# Mutating a minibinder against an MJ1316 domain protein

Our target is the MJ1316 RNA cyclic group end recognition domain-containing protein from Candidatus Marsarchaeota.

Target sequence, possibly one domain of the protein: MKTTIRDLLNKIKWDPRYRGKGEIYFIDRKNNTITLDCCEAEKITDISKNYFRIGEKHNAKYIPFHRIVKISHNDQVLWISKRWICNGIEKQNTQSFS

Starting binder: QHYTLEEYRESPQFRFGLNLLVNFARKMGLSERQVRRLIRLFERVVLEAGGPPGEAAAEAFEAVLDEIDRLVREKRAAANQ

Co-folded model of the target and the binder:
């Protein structure tokens, strides 16, 4: 059974052995431009079935798991998407998550 | 295979992936010299991987992102000294 993205996010957010050095790399959109961004695991405010949240209330940003490129802890890569580039071009200029 | 470096450079996957990495590296505070080195690494990995442009670009993206991560951690460690 494979470890899920949700399991990894919960691990780097809540497991004392992994807290403090977890980072999530994800694709985001700013001004209709697709960008690569990252956040520290401490900034995660909610982990759902297929997305995670950064920030609170009106400033919250929701990142679906399929936009995650890499999850790391310190020097260790816990998960990385090898096929993201192949699929990302079709969604480059659109906003929909549907 | 059938693809030269120039042909890979013209592919959407190459441009998209490399642009994301270059912009990210600059945002993370890497120098222009480091950015040029990362571009060369991307090109090298694309050529070594070969085959369809999407797959080659994906391998190069992974390799370069790992290198950016390493350089950023080195920068943070140096700042703590």
């Amino acid at each position: 059974m494979k470890t899920t993205i949700r399991d990894l996010l919960n691990k780097i957010k809540w497991d004392p052995r992994y807290r403090g050095k977890g980072e999530i790399y994800f694709i985001d959109r700013k001004n209709n431009t697709i960008t690569l961004d990252c956040c520290e695991a401490e900034k995660i405010t909610d982990i759902s079935k297929n997305y995670f949240r950064i920030g609170e209330k009106h400033n919250a940003k929701y990142i679906p798991f399929h936009r995650i490129v890499k999850i790391s802890h310190n020097d260790q890569v816990l998960w990385i998407s090898k096929r993201w580039i192949c699929n990302g071009i079709e969604k480059q200029n659109t906003q929909s998550f549907s | 295979q059938h693809y030269t470096l120039e042909e890979y450079r013209e592919s959407p996957q190459f441009r998209f992936g490399l642009n994301l990495l270059v912009n990210f590296a600059r945002k993370m505070g890497l120098s222009e010299r480091q950015v040029r080195r990362l571009i060369r690494l991307f090109e090298r990995v694309v050529l070594e991987a070969g085959g369809p442009p999407g797959e080659a670009a994906a391998e190069a993206f992974e390799a370069v992102l790992d290198e950016i991560d390493r350089l950023v951690r080195e920068k943070r460690a140096a700042a703590n000294q």

The structures and binding effects here may be plausible, but all are computed, and none is measured.

## Round 1: Lys27Asp

We begin on binder helix 2 with Lys27Asp. The lysine forms a salt bridge with target Asp37 and a hydrogen bond to the Leu36 backbone, but also sits near the target's positive Lys30.

The mutation is predicted to be strongly deleterious. No reliable binding arrangement emerges, probably because attraction to Asp37 turns into repulsion. We keep the lysine.

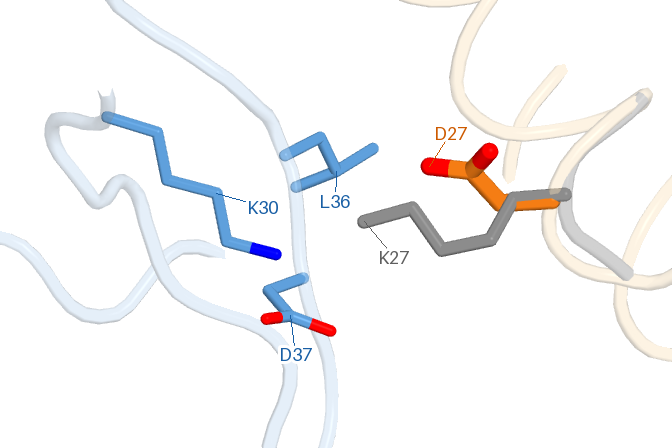
Lys27Asp overlaid on the earlier pose, with the old side chain gray, the new one orange, and target Lys30, Leu36 and Asp37 blue. These views use one predicted model apiece and draw its polar contacts as dashes; the discussion ignores those that don't recur across predictions.

## Round 2: Ala58Leu

On binder helix 4, Ala58Leu enlarges a residue that only grazes target Lys82, Ile85 and Cys86.

This is expected to hurt, so alanine stays. Leucine does pack against Lys82 and Ile85, and binder Arg73 gains a salt bridge to target Glu23, but binder Lys27 loses its bridge to target Asp37. Added bulk may disturb the fit elsewhere.

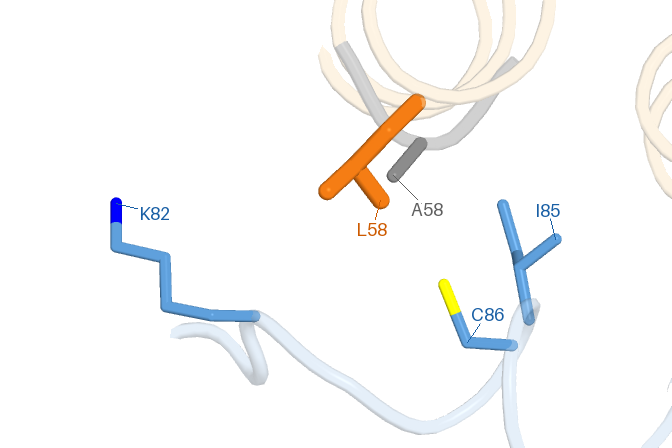
Ala58Leu beside target Lys82, Ile85 and Cys86.

## Round 3: Leu20Arg

Next comes Leu20Arg on binder helix 2, where leucine rests against target Ile34 and Thr35.

Arginine is predicted to impair binding severely, and we discard it. The binder has no dependable placement, which suggests that this largely nonpolar patch cannot accommodate a long, charged side chain.

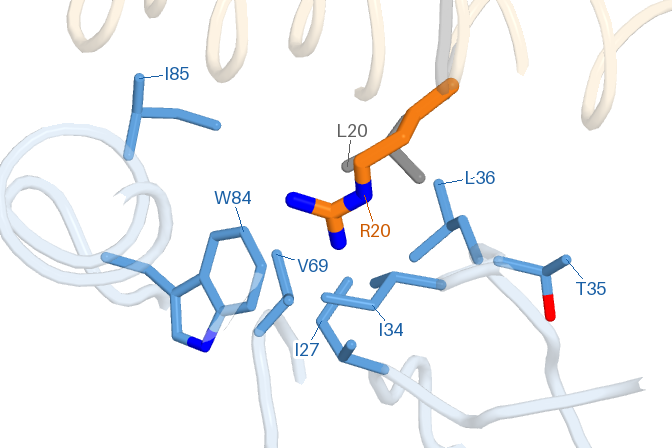
Leu20Arg overlaid on the earlier pose, among target Ile34, Thr35, Leu36 and Trp84.

## Round 4: Phe61Leu and Glu62Trp

Phe61Leu and Glu62Trp change neighbors on binder helix 4. The phenylalanine touches target Val69 and Ile85, and the glutamate touches target Ile80.

The pair is predicted to be very harmful and is dropped. No trustworthy complex results. Leucine may leave a gap, or tryptophan may crowd the surface, but we cannot separate their effects.

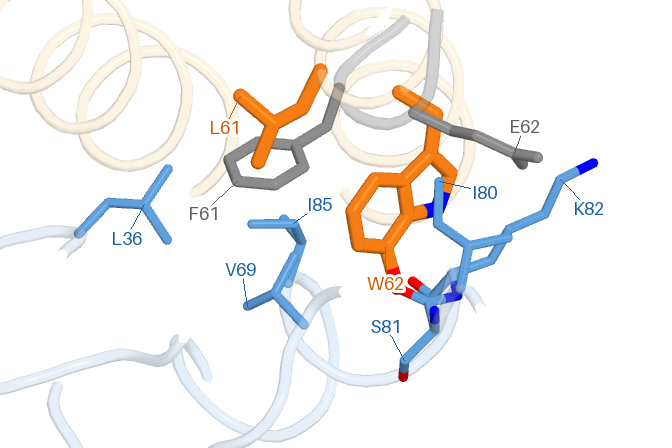
Phe61Leu and Glu62Trp with target Val69, Ile80 and Ile85.

## Round 5: Leu65Tyr

A turn further along the binder, Leu65Tyr replaces a leucine lying against target Tyr25 and Lys70.

We expect this to reduce affinity sharply, so the starting design remains the running best. The variant's position on the target is uncertain; perhaps the rigid ring and its hydroxyl need more room than the site offers.

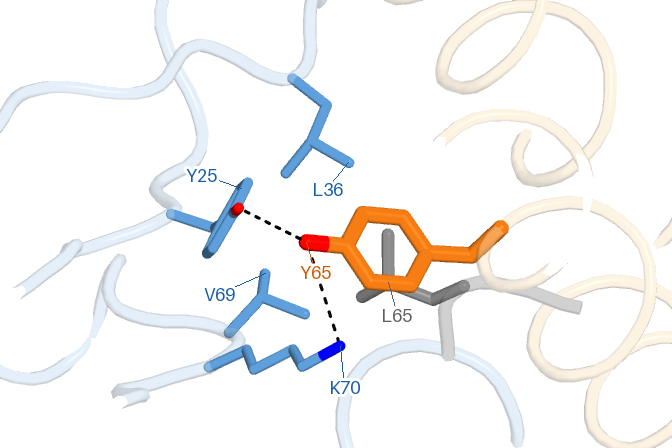
Leu65Tyr with target Tyr25, Leu36, Val69 and Lys70.

## Round 6: Gln13His and Glu62Phe

Now we combine Gln13His on binder helix 2 with Glu62Phe on helix 4. The old residues touch target Ile85 and Ile80, respectively.

Together they are predicted to improve binding, and both enter the running best. Histidine meets target Cys86, while phenylalanine covers target Val69 as well as Ile80. Binder Met28 and Leu65 lose their packing against target Cys38 and Lys70. An aromatic ring plausibly suits the hydrophobic patch better than a carboxylate, though this round alone cannot assign the credit.

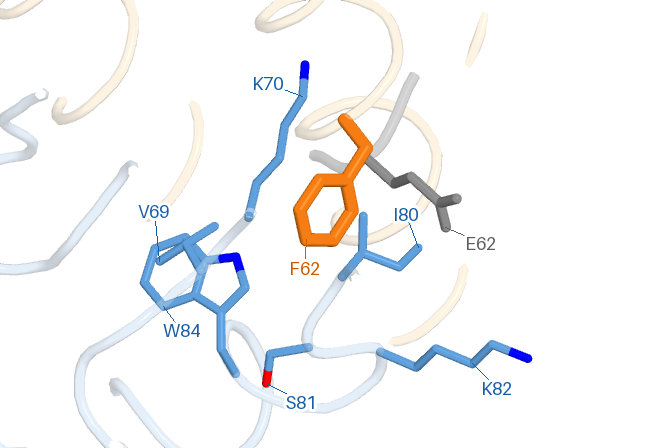
Glu62Phe with target Val69, Ile80 and Trp84.

## Round 7: Phe62Glu

Phe62Glu takes the binder's ring away from target Val69 and Ile80 while leaving binder His13 in place.

The reversal is predicted to be highly deleterious, so phenylalanine stays. Glutamate holds on to Ile80 only, and packing gained by binder His13 and Leu65 does not appear to compensate. With position 62 isolated, we have good reason to infer that its hydrophobic contact matters.

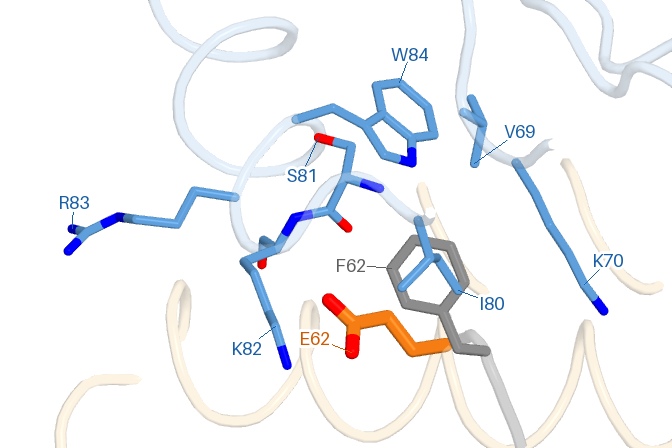
Phe62Glu with target Val69, Ile80 and Trp84.

## Round 8: Asp69Gln

Asp69Gln lengthens and neutralizes a side chain on binder helix 4. The aspartate packs against target Tyr25 and hydrogen bonds to it.

Glutamine is expected to enhance affinity, and we carry it forward. It keeps those interactions and adds hydrogen bonds to target Lys70 and Ser72. Binder His13 and Leu65 also pick up packing against target Ile89 and Lys70. The amide probably suits this polar site because it both donates and accepts hydrogen bonds, without bringing negative charge near target Glu23.

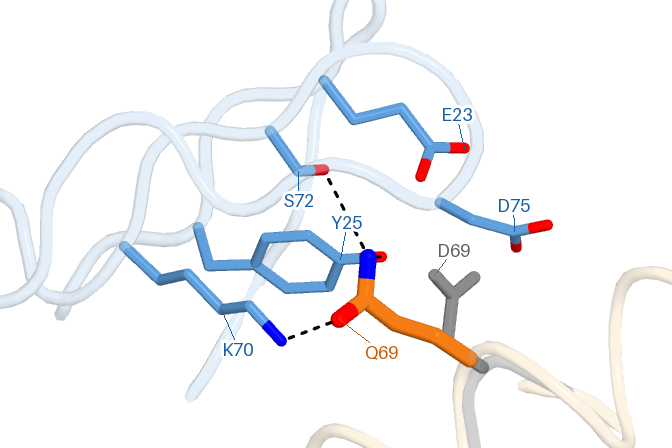
Asp69Gln with target Glu23, Tyr25, Lys70 and Ser72.

## Round 9: Glu6Pro and Gln69Glu

Glu6Pro alters a residue on binder helix 1 with no lasting target contact. Alongside it, Gln69Glu replaces the amide that bonds to target Tyr25, Lys70 and Ser72.

The combination is predicted to be harmful, and we keep neither. Glutamate retains Tyr25 and forms a salt bridge with Lys70, but loses Ser72 and lies close to target Glu23. Charge repulsion could be responsible, as could proline unsettling the helix.

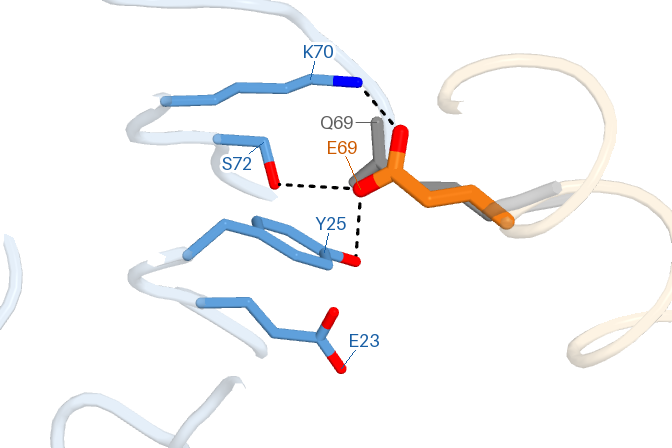
Gln69Glu with target Glu23, Tyr25, Lys70 and Ser72.

## Round 10: Asp66Ser

On binder helix 4, Asp66Ser replaces a salt bridge partner of target Lys70.

The mutation is predicted to be beneficial and joins the running best. Serine hydrogen bonds to the same lysine, and binder Phe61 gains packing against target Leu36. A small neutral group may cost less to strip of water, or let the helix settle more closely.

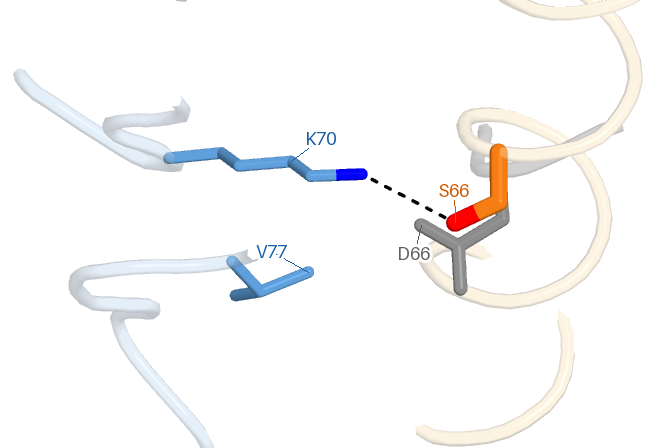
Asp66Ser with target Lys70 and Val77.

## Round 11: Phe62Arg and Gln69Asp

Here we pair Phe62Arg with Gln69Asp. By now the binder's phenylalanine contacts target Val69, Ile80, Ser81 and Trp84, and its glutamine hydrogen bonds to target Glu23, Tyr25, Lys70 and Ser72.

These mutations are expected to hurt badly, and both are dropped. Arginine keeps Ile80 and bonds to the backbone of target Lys82, but gives up the other packing. Aspartate keeps Tyr25 and bridges to Lys70, yet sits near Glu23. Binder Ser66 also loses its hydrogen bond, among other changes. Both new charges may be poorly placed.

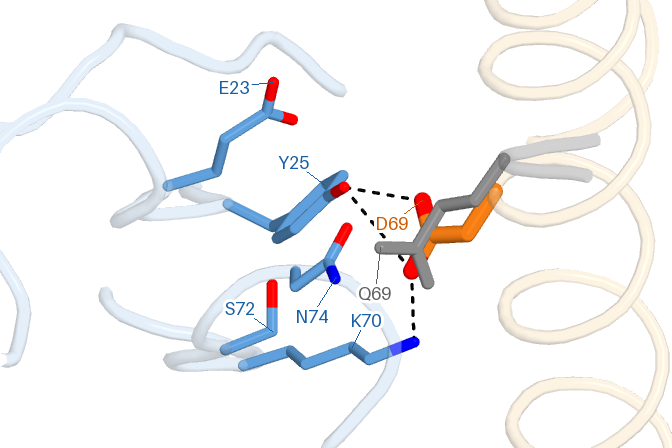
Gln69Asp with target Glu23, Tyr25, Lys70 and Ser72.

## Round 12: Glu55Phe

Early in binder helix 4, Glu55Phe replaces a glutamate that forms a salt bridge with target Arg83.

Phenylalanine is predicted to impair binding greatly, so we retain glutamate. The ring finds no stable partner and the binder shifts, with its Phe61, Phe62 and Gln69 losing contact with target Leu36, Trp84 and Ser72, respectively. The salt bridge may help hold this helix in register.

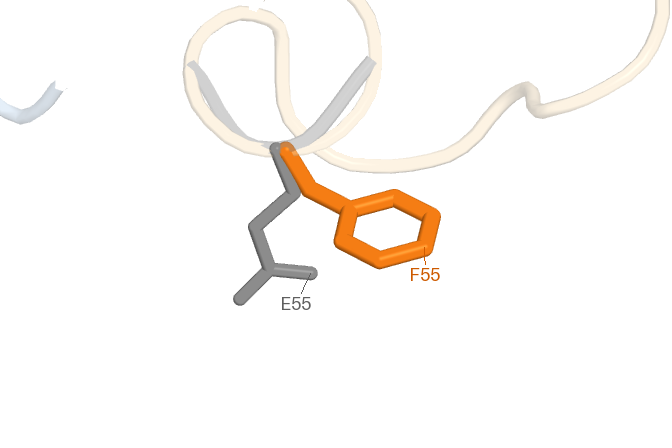
Glu55Phe with the old binder overlaid on the new pose and no target residue near enough to draw.

## Round 13: Met28Lys and Leu41Lys

Met28Lys and Leu41Lys add positive charge to binder helices 2 and 3. Neither old residue consistently touches the target.

The pair is predicted to be neutral, leaving the running best unchanged. Binder Lys28 just brushes target Cys38 and binder Lys41 has no regular partner, so both probably contribute little to the interface.

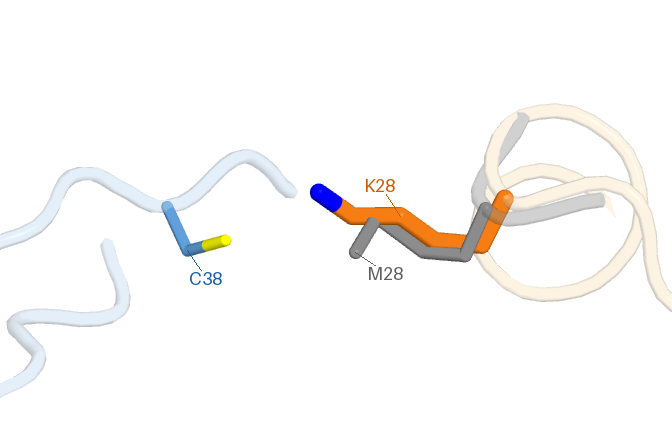
Met28Lys beside target Cys38.

## Round 14: Glu74Arg

Glu74Arg reverses a charge on binder helix 4, at a position without a persistent target contact.

We expect it neither to help nor to hurt, and do not adopt it. Arginine likewise finds no partner, presumably because it faces solvent.

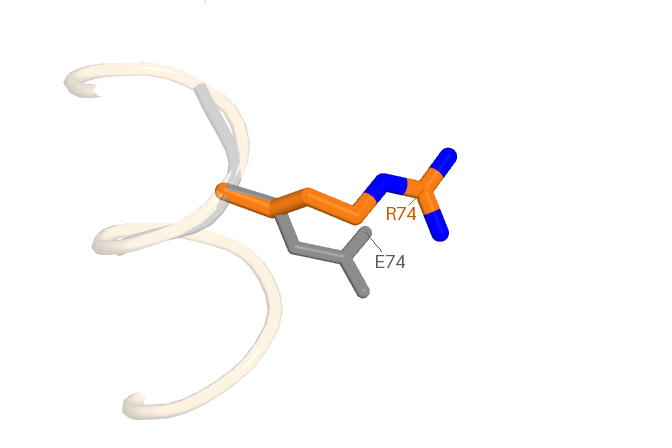
Glu74Arg, with no target residue close enough to show.

## Round 15: His13Tyr and Arg73Asn

His13Tyr changes the binder ring touching target Ile85 and Ile89. On helix 4, Arg73Asn shortens a side chain that forms salt bridges with target Glu23 and Asp75 and bonds to the backbone of target Asn74.

Together they are predicted to be harmless but no improvement, so the running best stands. Tyrosine adds contact with target Cys86, while the new asparagine and binder Gln69 hydrogen bond to Asp75. These gains may offset the lost bridges, or both positions may simply be tolerant.

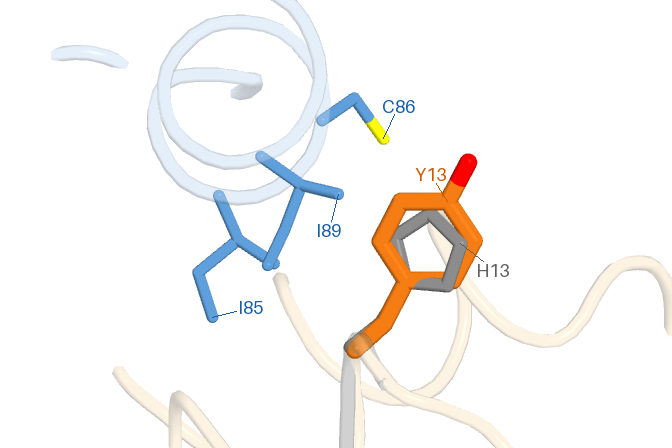
His13Tyr with target Ile85, Cys86 and Ile89.

## Round 16: Phe16Ser and Gln69Phe

Phe16Ser removes a ring on binder helix 2 that lies against target Ile34, Trp84 and Ile89. Gln69Phe adds one in place of the amide bonded to target Glu23, Tyr25, Lys70 and Ser72.

This is predicted to be severely deleterious, and we reject it. With no credible complex to inspect, we can only suspect lost hydrophobic packing, lost hydrogen bonds, or both.

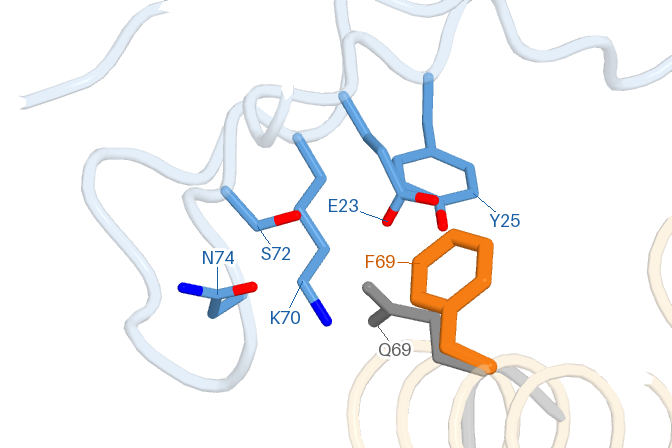
Gln69Phe overlaid on the earlier pose, with target Glu23, Tyr25, Lys70 and Ser72.

## Round 17: Gln69Trp

Gln69Trp changes that same hydrogen-bonding binder glutamine on its own.

Tryptophan is expected to reduce affinity greatly, so glutamine remains. The ring packs against target Glu23 and Tyr25, but the hydrogen bonds disappear. Binder Pro12, His13 and Phe16 also lose contact with target Ile89, Ile85 and Trp84, respectively, although Pro12 gains target Phe97. Bulk seems a poor substitute for polar bonding here.

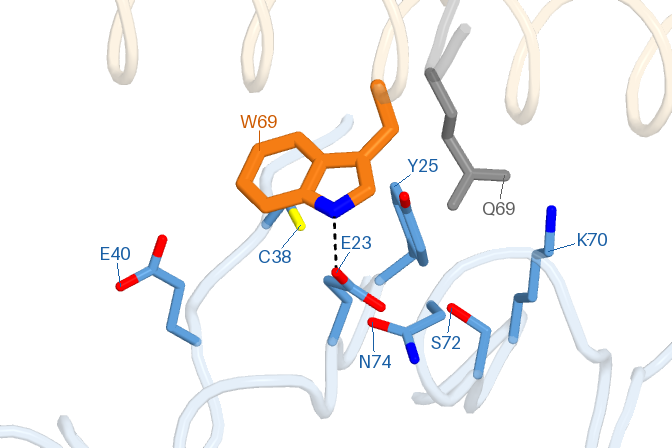
Gln69Trp with target Glu23, Tyr25, Lys70 and Ser72.

## Round 18: Ala77Glu

Ala77Glu adds a charge near the end of binder helix 4, where alanine has no sustained target contact.

The effect is predicted to be neutral, and alanine stays. Glutamate does not engage the target either. Binder Arg73 loses its bridge to target Glu23 and its packing against target Asn74, suggesting that those contacts are dispensable.

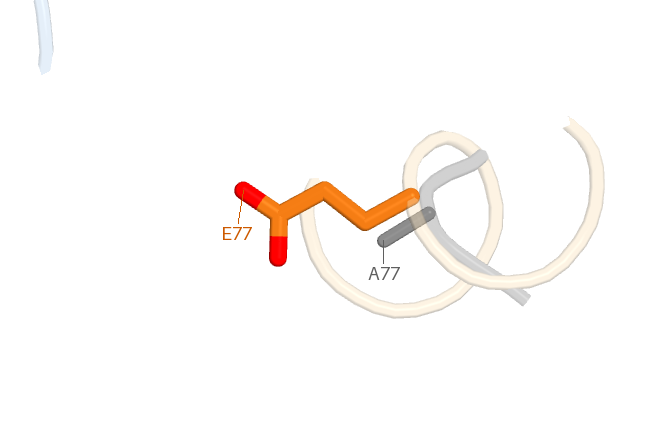
Ala77Glu, with no target residue within drawing range.

## The design with Gln13His, Glu62Phe, Asp66Ser and Asp69Gln

The overall best comes from round 10. Its modelled interface is confident, and its mutations together are predicted to improve binding greatly over the start.

Final binder: QHYTLEEYRESPHFRFGLNLLVNFARKMGLSERQVRRLIRLFERVVLEAGGPPGEAAAEAFFAVLSEIQRLVREKRAAANQ

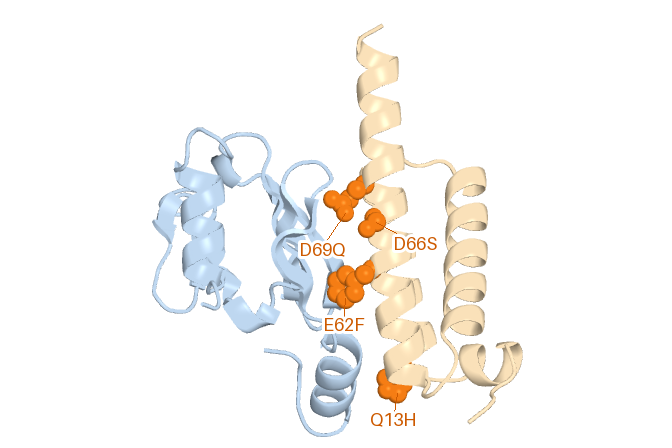
The final complex, with the target pale blue, the binder pale orange, and side chains that differ from the start as orange spheres.

So what does this target want? On binder helix 2, the predictions favor a hydrophobic face, with Leu20 against target Ile34, Thr35 and Trp84, and a positive Lys27 opposite target Asp37. Binder Phe16 and Phe24 extend that face, though neither is tested alone.

On helix 4, they favor an aromatic Phe62 over target Val69, Ile80 and Trp84, with binder Phe61 packing alongside and a modestly sized Leu65 against target Tyr25. Around target Lys70, they prefer neutral hydrogen bonders, the binder's Ser66 and Gln69, to acids. Opposite target Arg83, however, they favor keeping the binder's acidic Glu55.

The predictions argue against charge at binder positions 20 and 62, an acid at 27, extra bulk at 58, and large rings at 55, 65 and 69. Changes without firm target contacts, at binder positions 28, 41, 74 and 77, bring no predicted gain.